# An antibody Fv against ribosomal protein uL23

The target was large ribosomal subunit protein uL23: MDAKINYPVISEKAVNMIETQNKITFIVTKDATKPEVKKAVEDRYKVKVEKVNMLRDMNGRKKAIVKLTKEFKASELASKIGMI

The starting Fv, numbered sequentially along each chain, was: VH: EVQLQQSGTVLARPGASVKMSCEASGYDFTDLYFHWVKQRPGQGLEWIGAIKLESGETSYIQKFKGKAKLTAVTSTTSVYMELSSLTNEDSAVYYCTLSIMLNNLLYWGQGTLVTVSA VL: EIVLTQSPVTLSVTPGDSVSLSCRASRDVDDLLHWFQQTSHESPRLLIKYISRRASGIPSRFSGSGSGTDFTLSINSVETEDFGMYFCQQGLGLPLTFGGGTKLEIK

This is the structural model for those sequences.
């Protein structure tokens, strides 16, 4: 199963969640499901995902808010993938 | 630290083909995107195309479809670009760049100079 | 294909001057607008990512701003090592595209 993740969301709200809630937000493909995003993030970035929440923004883009398990710091992952 | 090592300078004749390489090291992700960028002397940067390392899926700007061919070898984390039917217009430096997310050209190779002359 | 138009093509300044370089996109590129610097005959290097975030090791005299389709790279008090080419790049979609570049040269 191919990765469904397009690019990160860099809004002030999304960046704040990295440090305060251990969450990284991505724009994902329209057909992406929570299990697919979880698997893609875990396999691609070598982390464990606690949960994925999905929503659409005002432009119709599908967002996935990905919370990592406590053993992984979202801030470290964000730095490695060039978000921050 | 991620590093990209490109193959050396190429001297070629018009009509020939050239194949250049780019090898990545120092990464710990599996789904990497390699991009190729052309720069003629004194000119700007021109995106040629990209290849997704894991799947081998490629994308090219229209100008380079049929001209450039990208391939990948996952075991060595290497990608190759072959340019065919060379002309003087192909004389340029060709950069390999790496993105972890498709849209972010974080790491750049040192460039491969291609000179096409009779 | 998203076209990026940079202006001016060439900007001649004296060290110590402050300058602004413009990049205009043919459509909204969200936050996916990056700036690269290329000095001498070296590879381009990432200067500013996501409109306004300086890449690691980039001096604070470099800053980026803008939104939607209009973006600006600012250099406060140009230093001699800053002369060279500057390119904007959009990462919203394939094909990725660069602006034509602005040459920053000594007056």

All structures and binding outcomes described here are computed predictions about the interface, and none was checked by experiment.

## CDR-H2 and the target's N-terminus

The first design carried heavy E57D in CDR-H2, and predicted binding was essentially unchanged. The glutamate had only grazed target D2, and the shorter aspartate grazed target M1 instead. Keeping the charge while trading one marginal contact for another apparently mattered little. The starting Fv remained the current lead.

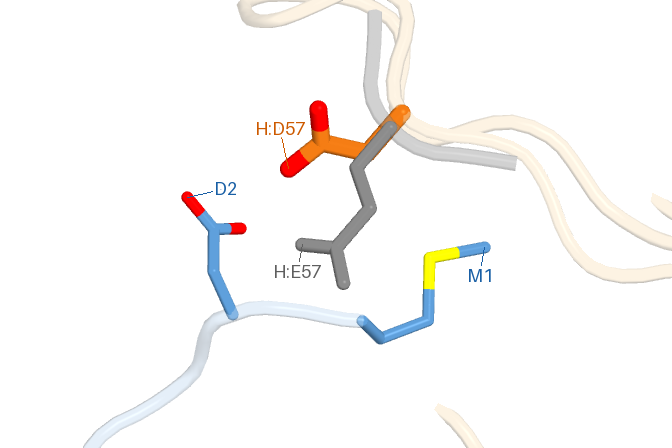
Heavy E57D beside target M1 and D2, with the old side chain in gray, the new one in orange and the target's residues in blue. Each close-up shows one of several predicted models, with close polar atoms joined by dashes; the text goes by what most predictions agree on, which may be fewer bonds.

## CDR-L1 and CDR-H3 around target Y7

Light L32W, in CDR-L1, reduced predicted binding. The leucine had rested against target Y7, whereas the tryptophan design could not be placed reliably on the target. An indole ring can stack well with a tyrosine, but it needs much more space than leucine, and this position probably lacked it. The mutation was dropped.

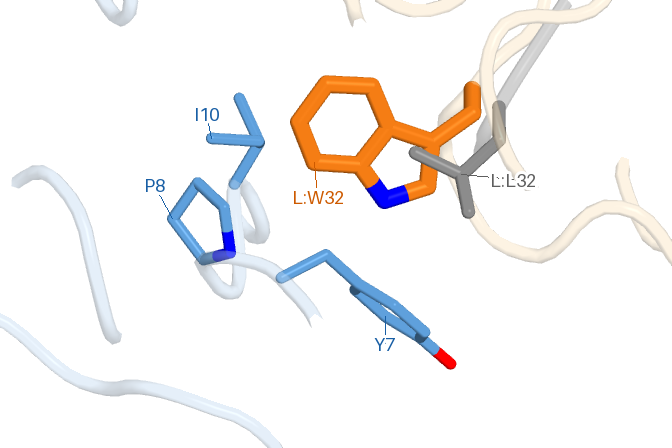
Light L32W with target Y7, P8 and I10.

With heavy M101R in CDR-H3, predicted binding was sharply reduced. The methionine had nestled among target Y7, P8, F26 and I81, a largely nonpolar patch suited to a flexible, uncharged side chain. No dependable binding pose emerged with arginine. A likely reason is the cost of taking a charged group out of water without an acidic partner to receive it. The current lead kept its methionine.

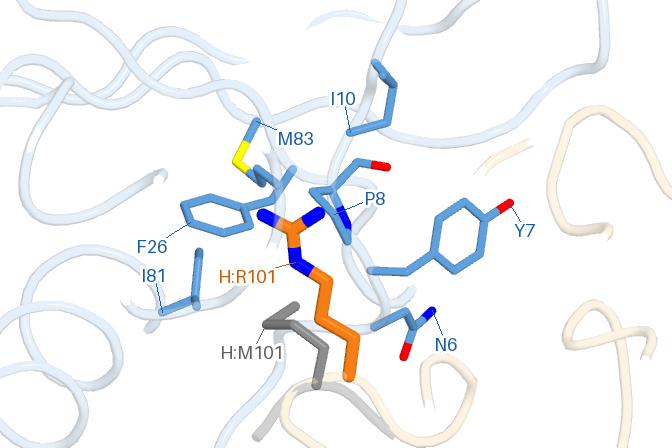
Heavy M101R laid onto the earlier design's pose, with target N6, Y7, P8, I10, F26, I81 and M83.

Back in CDR-L1, light D30N left predicted binding about the same. The aspartate had formed a salt bridge with target R61, while the neutral asparagine lay against target Y7 and hydrogen-bonded to it. The new contacts may have made up for the lost charge pair, but the mutation was not carried forward.

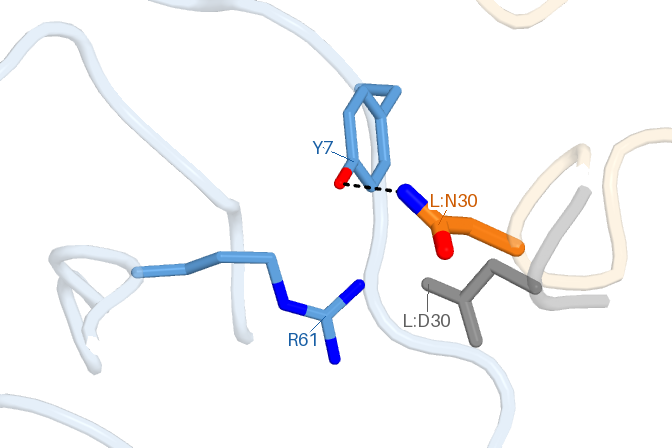
Light D30N with target Y7 and R61.

At the same position, light D30W reduced predicted binding and was discarded. Tryptophan could not replace the salt bridge to target R61, and the design's placement on the target was uncertain. Because asparagine had been tolerated, loss of charge alone was an unlikely explanation. The position seemed to prefer a small polar side chain.

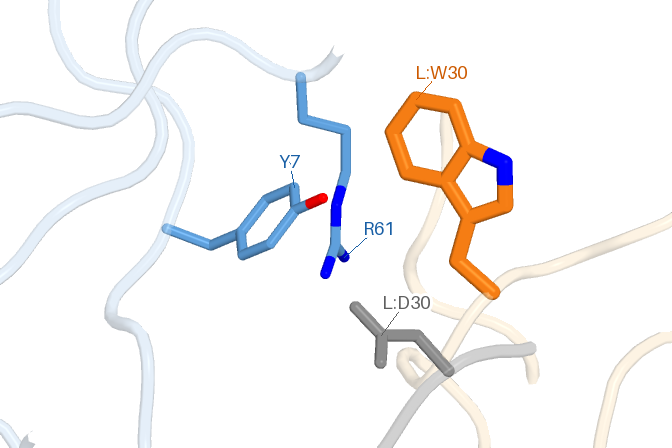
Light D30W with target Y7 and R61.

## Loops near target I10 and the C-terminus

The next design combined heavy N104L/L105P in CDR-H3, and predicted binding was greatly improved. The direct contacts did not explain why. Heavy N104 had brushed target I81 and G82, its replacement brushed only G82, and heavy position 105 made no lasting contact before or after. Elsewhere, light R53 gained a contact with target V15.

Proline restricts the backbone, so it may have held CDR-H3 in a favorable shape, but neither mutation was tested alone and the credit belongs to the pair. This design became the current lead.

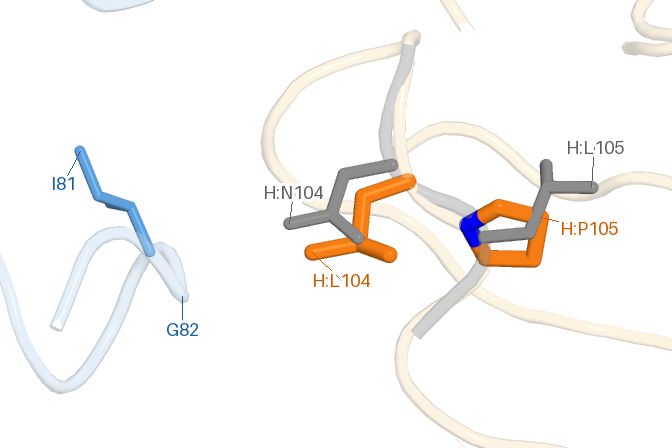
Heavy N104L/L105P with target I81 and G82.

Predicted binding was strongly reduced by light R53S in CDR-L2. The arginine had leaned on target I10 and V15, whereas serine kept no stable contact, and a hydrogen bond from heavy E57 to the backbone of target M1 also disappeared. Arginine has a long hydrocarbon stem that can cover nonpolar residues, and serine was probably too short to do the same. The arginine stayed.

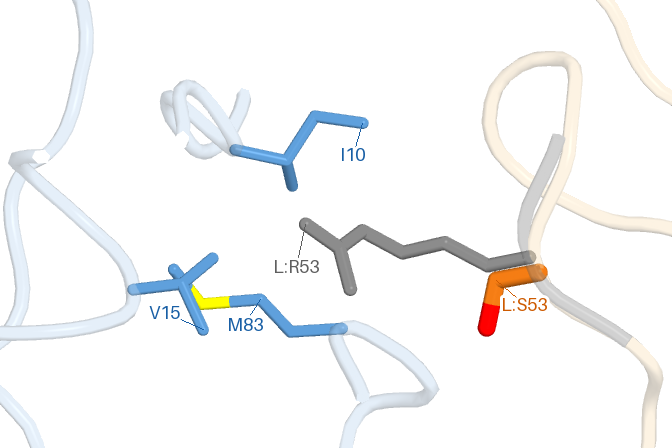
Light R53S with target I10, V15 and M83.

Pairing CDR-H1 and CDR-L2 mutations, heavy T30Y/light Y50F greatly reduced predicted binding. In the current lead, heavy T30 hydrogen-bonded to the backbone of target D43 and R44 and touched target K46, while light Y50 covered target P8 and I10. The double mutant gave no trustworthy pose. A bulky ring might have disrupted the threonine's close fit, or light Y50 might have needed its hydroxyl; this design could not separate the two. Neither mutation was kept.

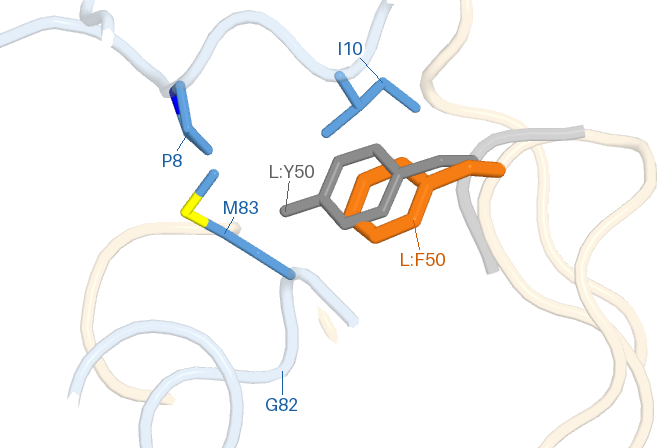
Light Y50F with target P8, I10, G82 and M83.

Light D31S, in CDR-L1, improved predicted binding. The aspartate had only skimmed target I10 and S11, and the serine made no persistent contact, so no new interaction accounted for the gain. One possibility is that it helped to remove an unpaired charge from the edge of a nonpolar surface. The mutation joined heavy N104L/L105P in the current lead.

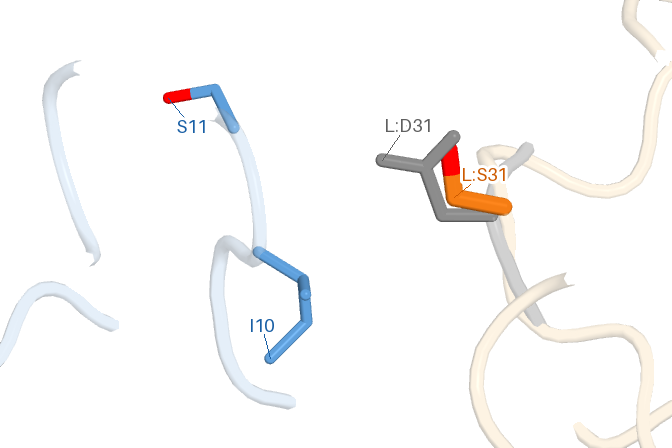
Light D31S with target I10 and S11.

## The surface from target M1 to I10

For heavy L102F/light L32I, in CDR-H3 and CDR-L1, predicted binding was much reduced. Heavy L102 had lain against target M1, and phenylalanine lost that contact, while isoleucine at light 32 still met target Y7. New contacts from heavy L104 to target G82 and from light R53 to target I10 did not compensate. The loss at target M1 was a plausible cause, though isoleucine's different shape could also have contributed. The pair was set aside.

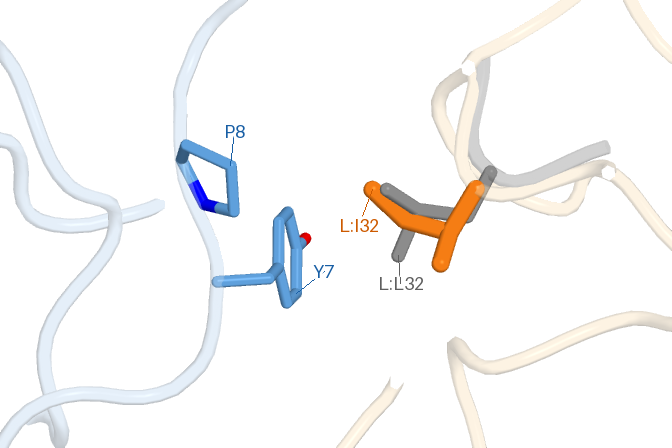
Light L32I with target Y7 and P8.

Light Y50F/L94F, in CDR-L2 and CDR-L3, reduced predicted binding by a wide margin. Light F50 still covered target P8 and I10 and also reached target M83, while light F94 gave up the leucine's faint contact with target M1. The clearer losses were on the other chain: heavy D28 lost its salt bridge to target K80, heavy Y33 its packing against target R44, and heavy M101 its contact with target Y7.

Such scattered changes suggested that the whole Fv had shifted. Both designs containing light Y50F had now fared poorly, but each carried a second mutation, so the blame remained uncertain. The current lead stood.

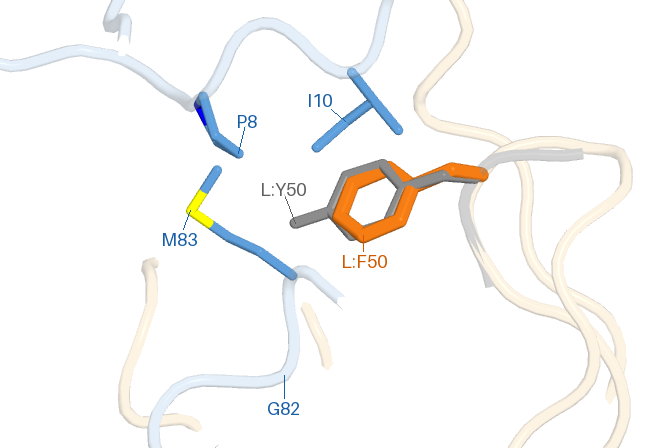
Light Y50F with target P8, I10, G82 and M83.

When light L32T was introduced in CDR-L1, predicted binding improved. Threonine sat against target Y7 as leucine had, and contacts appeared elsewhere: heavy N103 met target Y7, light D28 formed a salt bridge with target R61, and light R53 settled on target I10. The smaller side chain may have let neighboring residues approach more closely, which would also fit the loss seen with tryptophan. Isoleucine branches as threonine does, but it is larger and had not been tested alone. This design became the current lead.

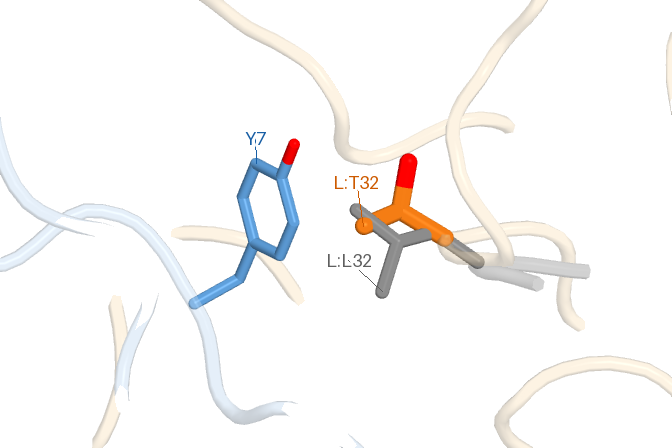
Light L32T with target Y7.

Heavy S59R, in CDR-H2, reduced predicted binding. The arginine made fuller contact with target M1 than the serine's glancing touch, but heavy N103 lost its contact with target Y7. A long, positively charged side chain near the target's N-terminus may have disturbed the fit more than the extra packing was worth. Serine was retained.

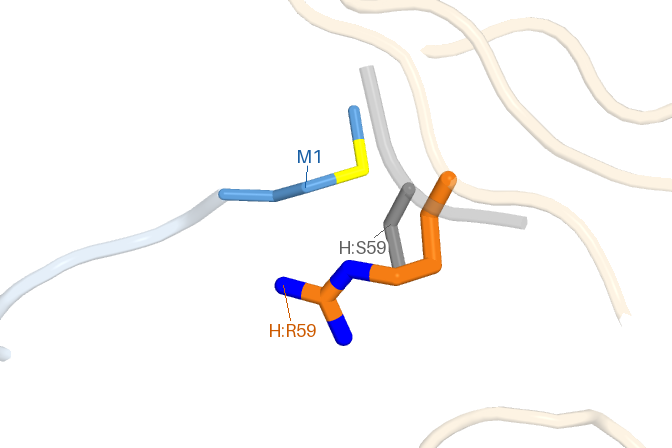
Heavy S59R with target M1.

## CDR-H3 and the patch around target F26

With heavy M101F in CDR-H3, predicted binding was greatly reduced. The phenylalanine kept the methionine's contacts with target Y7, P8, F26 and I81 and added target I5, and heavy D31 came to rest on target R44. However, heavy T30 parted from target K46, heavy Y33 no longer packed against target R44, and heavy I100 lost its backbone hydrogen bond to that same arginine.

The rigid ring probably matched the patch in chemistry but not in shape, displacing nearby loops where flexible methionine could adapt. The mutation was not adopted.

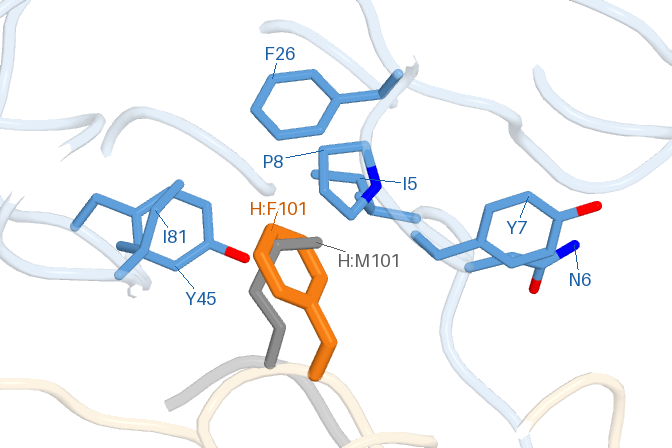
Heavy M101F with target I5, N6, Y7, P8, F26, Y45 and I81.

Heavy E57K/M101R, in CDR-H2 and CDR-H3, severely reduced predicted binding. In the current lead, heavy E57 lay against target M1 and hydrogen-bonded to the backbone of target M1 and D2, while heavy M101 occupied its nonpolar patch. With both made positive, no reliable pose was found. Heavy M101R alone had caused a large loss earlier and may have been sufficient here, so the effect of the charge reversal at heavy 57 remained unknown. Both mutations were rejected.

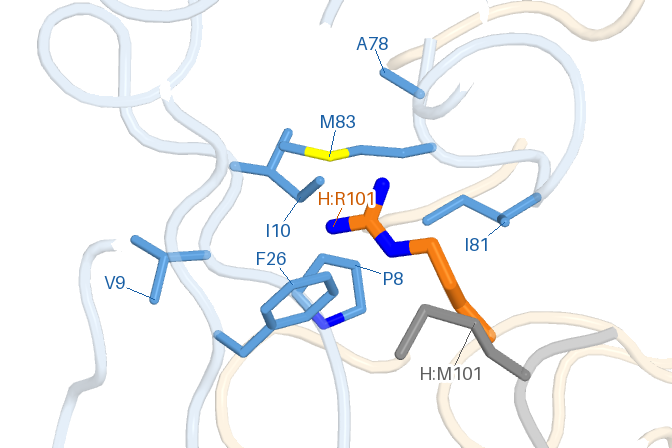
Heavy M101R laid onto the earlier design's pose, with target P8, V9, I10, F26, A78, I81 and M83.

## The interface as a whole

The best design carried heavy N104L/L105P and light D31S/L32T, and its predicted binding was greatly improved over the starting Fv, with a confidently modelled interface. Its sequence was: VH: EVQLQQSGTVLARPGASVKMSCEASGYDFTDLYFHWVKQRPGQGLEWIGAIKLESGETSYIQKFKGKAKLTAVTSTTSVYMELSSLTNEDSAVYYCTLSIMLNLPLYWGQGTLVTVSA VL: EIVLTQSPVTLSVTPGDSVSLSCRASRDVDSTLHWFQQTSHESPRLLIKYISRRASGIPSRFSGSGSGTDFTLSINSVETEDFGMYFCQQGLGLPLTFGGGTKLEIK

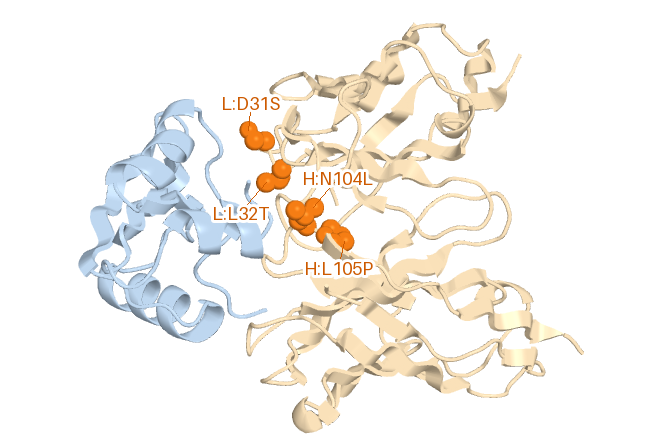
The final complex, with the target in pale blue, the binder in pale orange and side chains that differ from the start as orange spheres.

The predictions favored a flexible, nonpolar methionine at heavy 101 against target Y7, P8, F26 and I81, with heavy F29 and I100, neither of them varied, covering target Y45 and I81. Near target Y7 and R61, they favored small polar residues: aspartate or asparagine at light 30 and threonine at light 32. Near target I10, they preferred serine at light 31 and the long arginine at light 53, alongside light Y50. Leucine and proline together at heavy 104 and 105 were favored despite making little contact.

Polar contacts completed the modelled interface, including heavy D28 with target K80, light D28 and D30 with target R61, and heavy E57 and light K49 with the backbone at the target's N- and C-termini, respectively. The predictions argued against arginine or phenylalanine at heavy 101, tryptophan at light 30 or 32, serine at light 53 and arginine at heavy 59. Aromatic replacements at heavy 30 and 102 and light 50 and 94 also looked unfavorable, though they were tested only in pairs.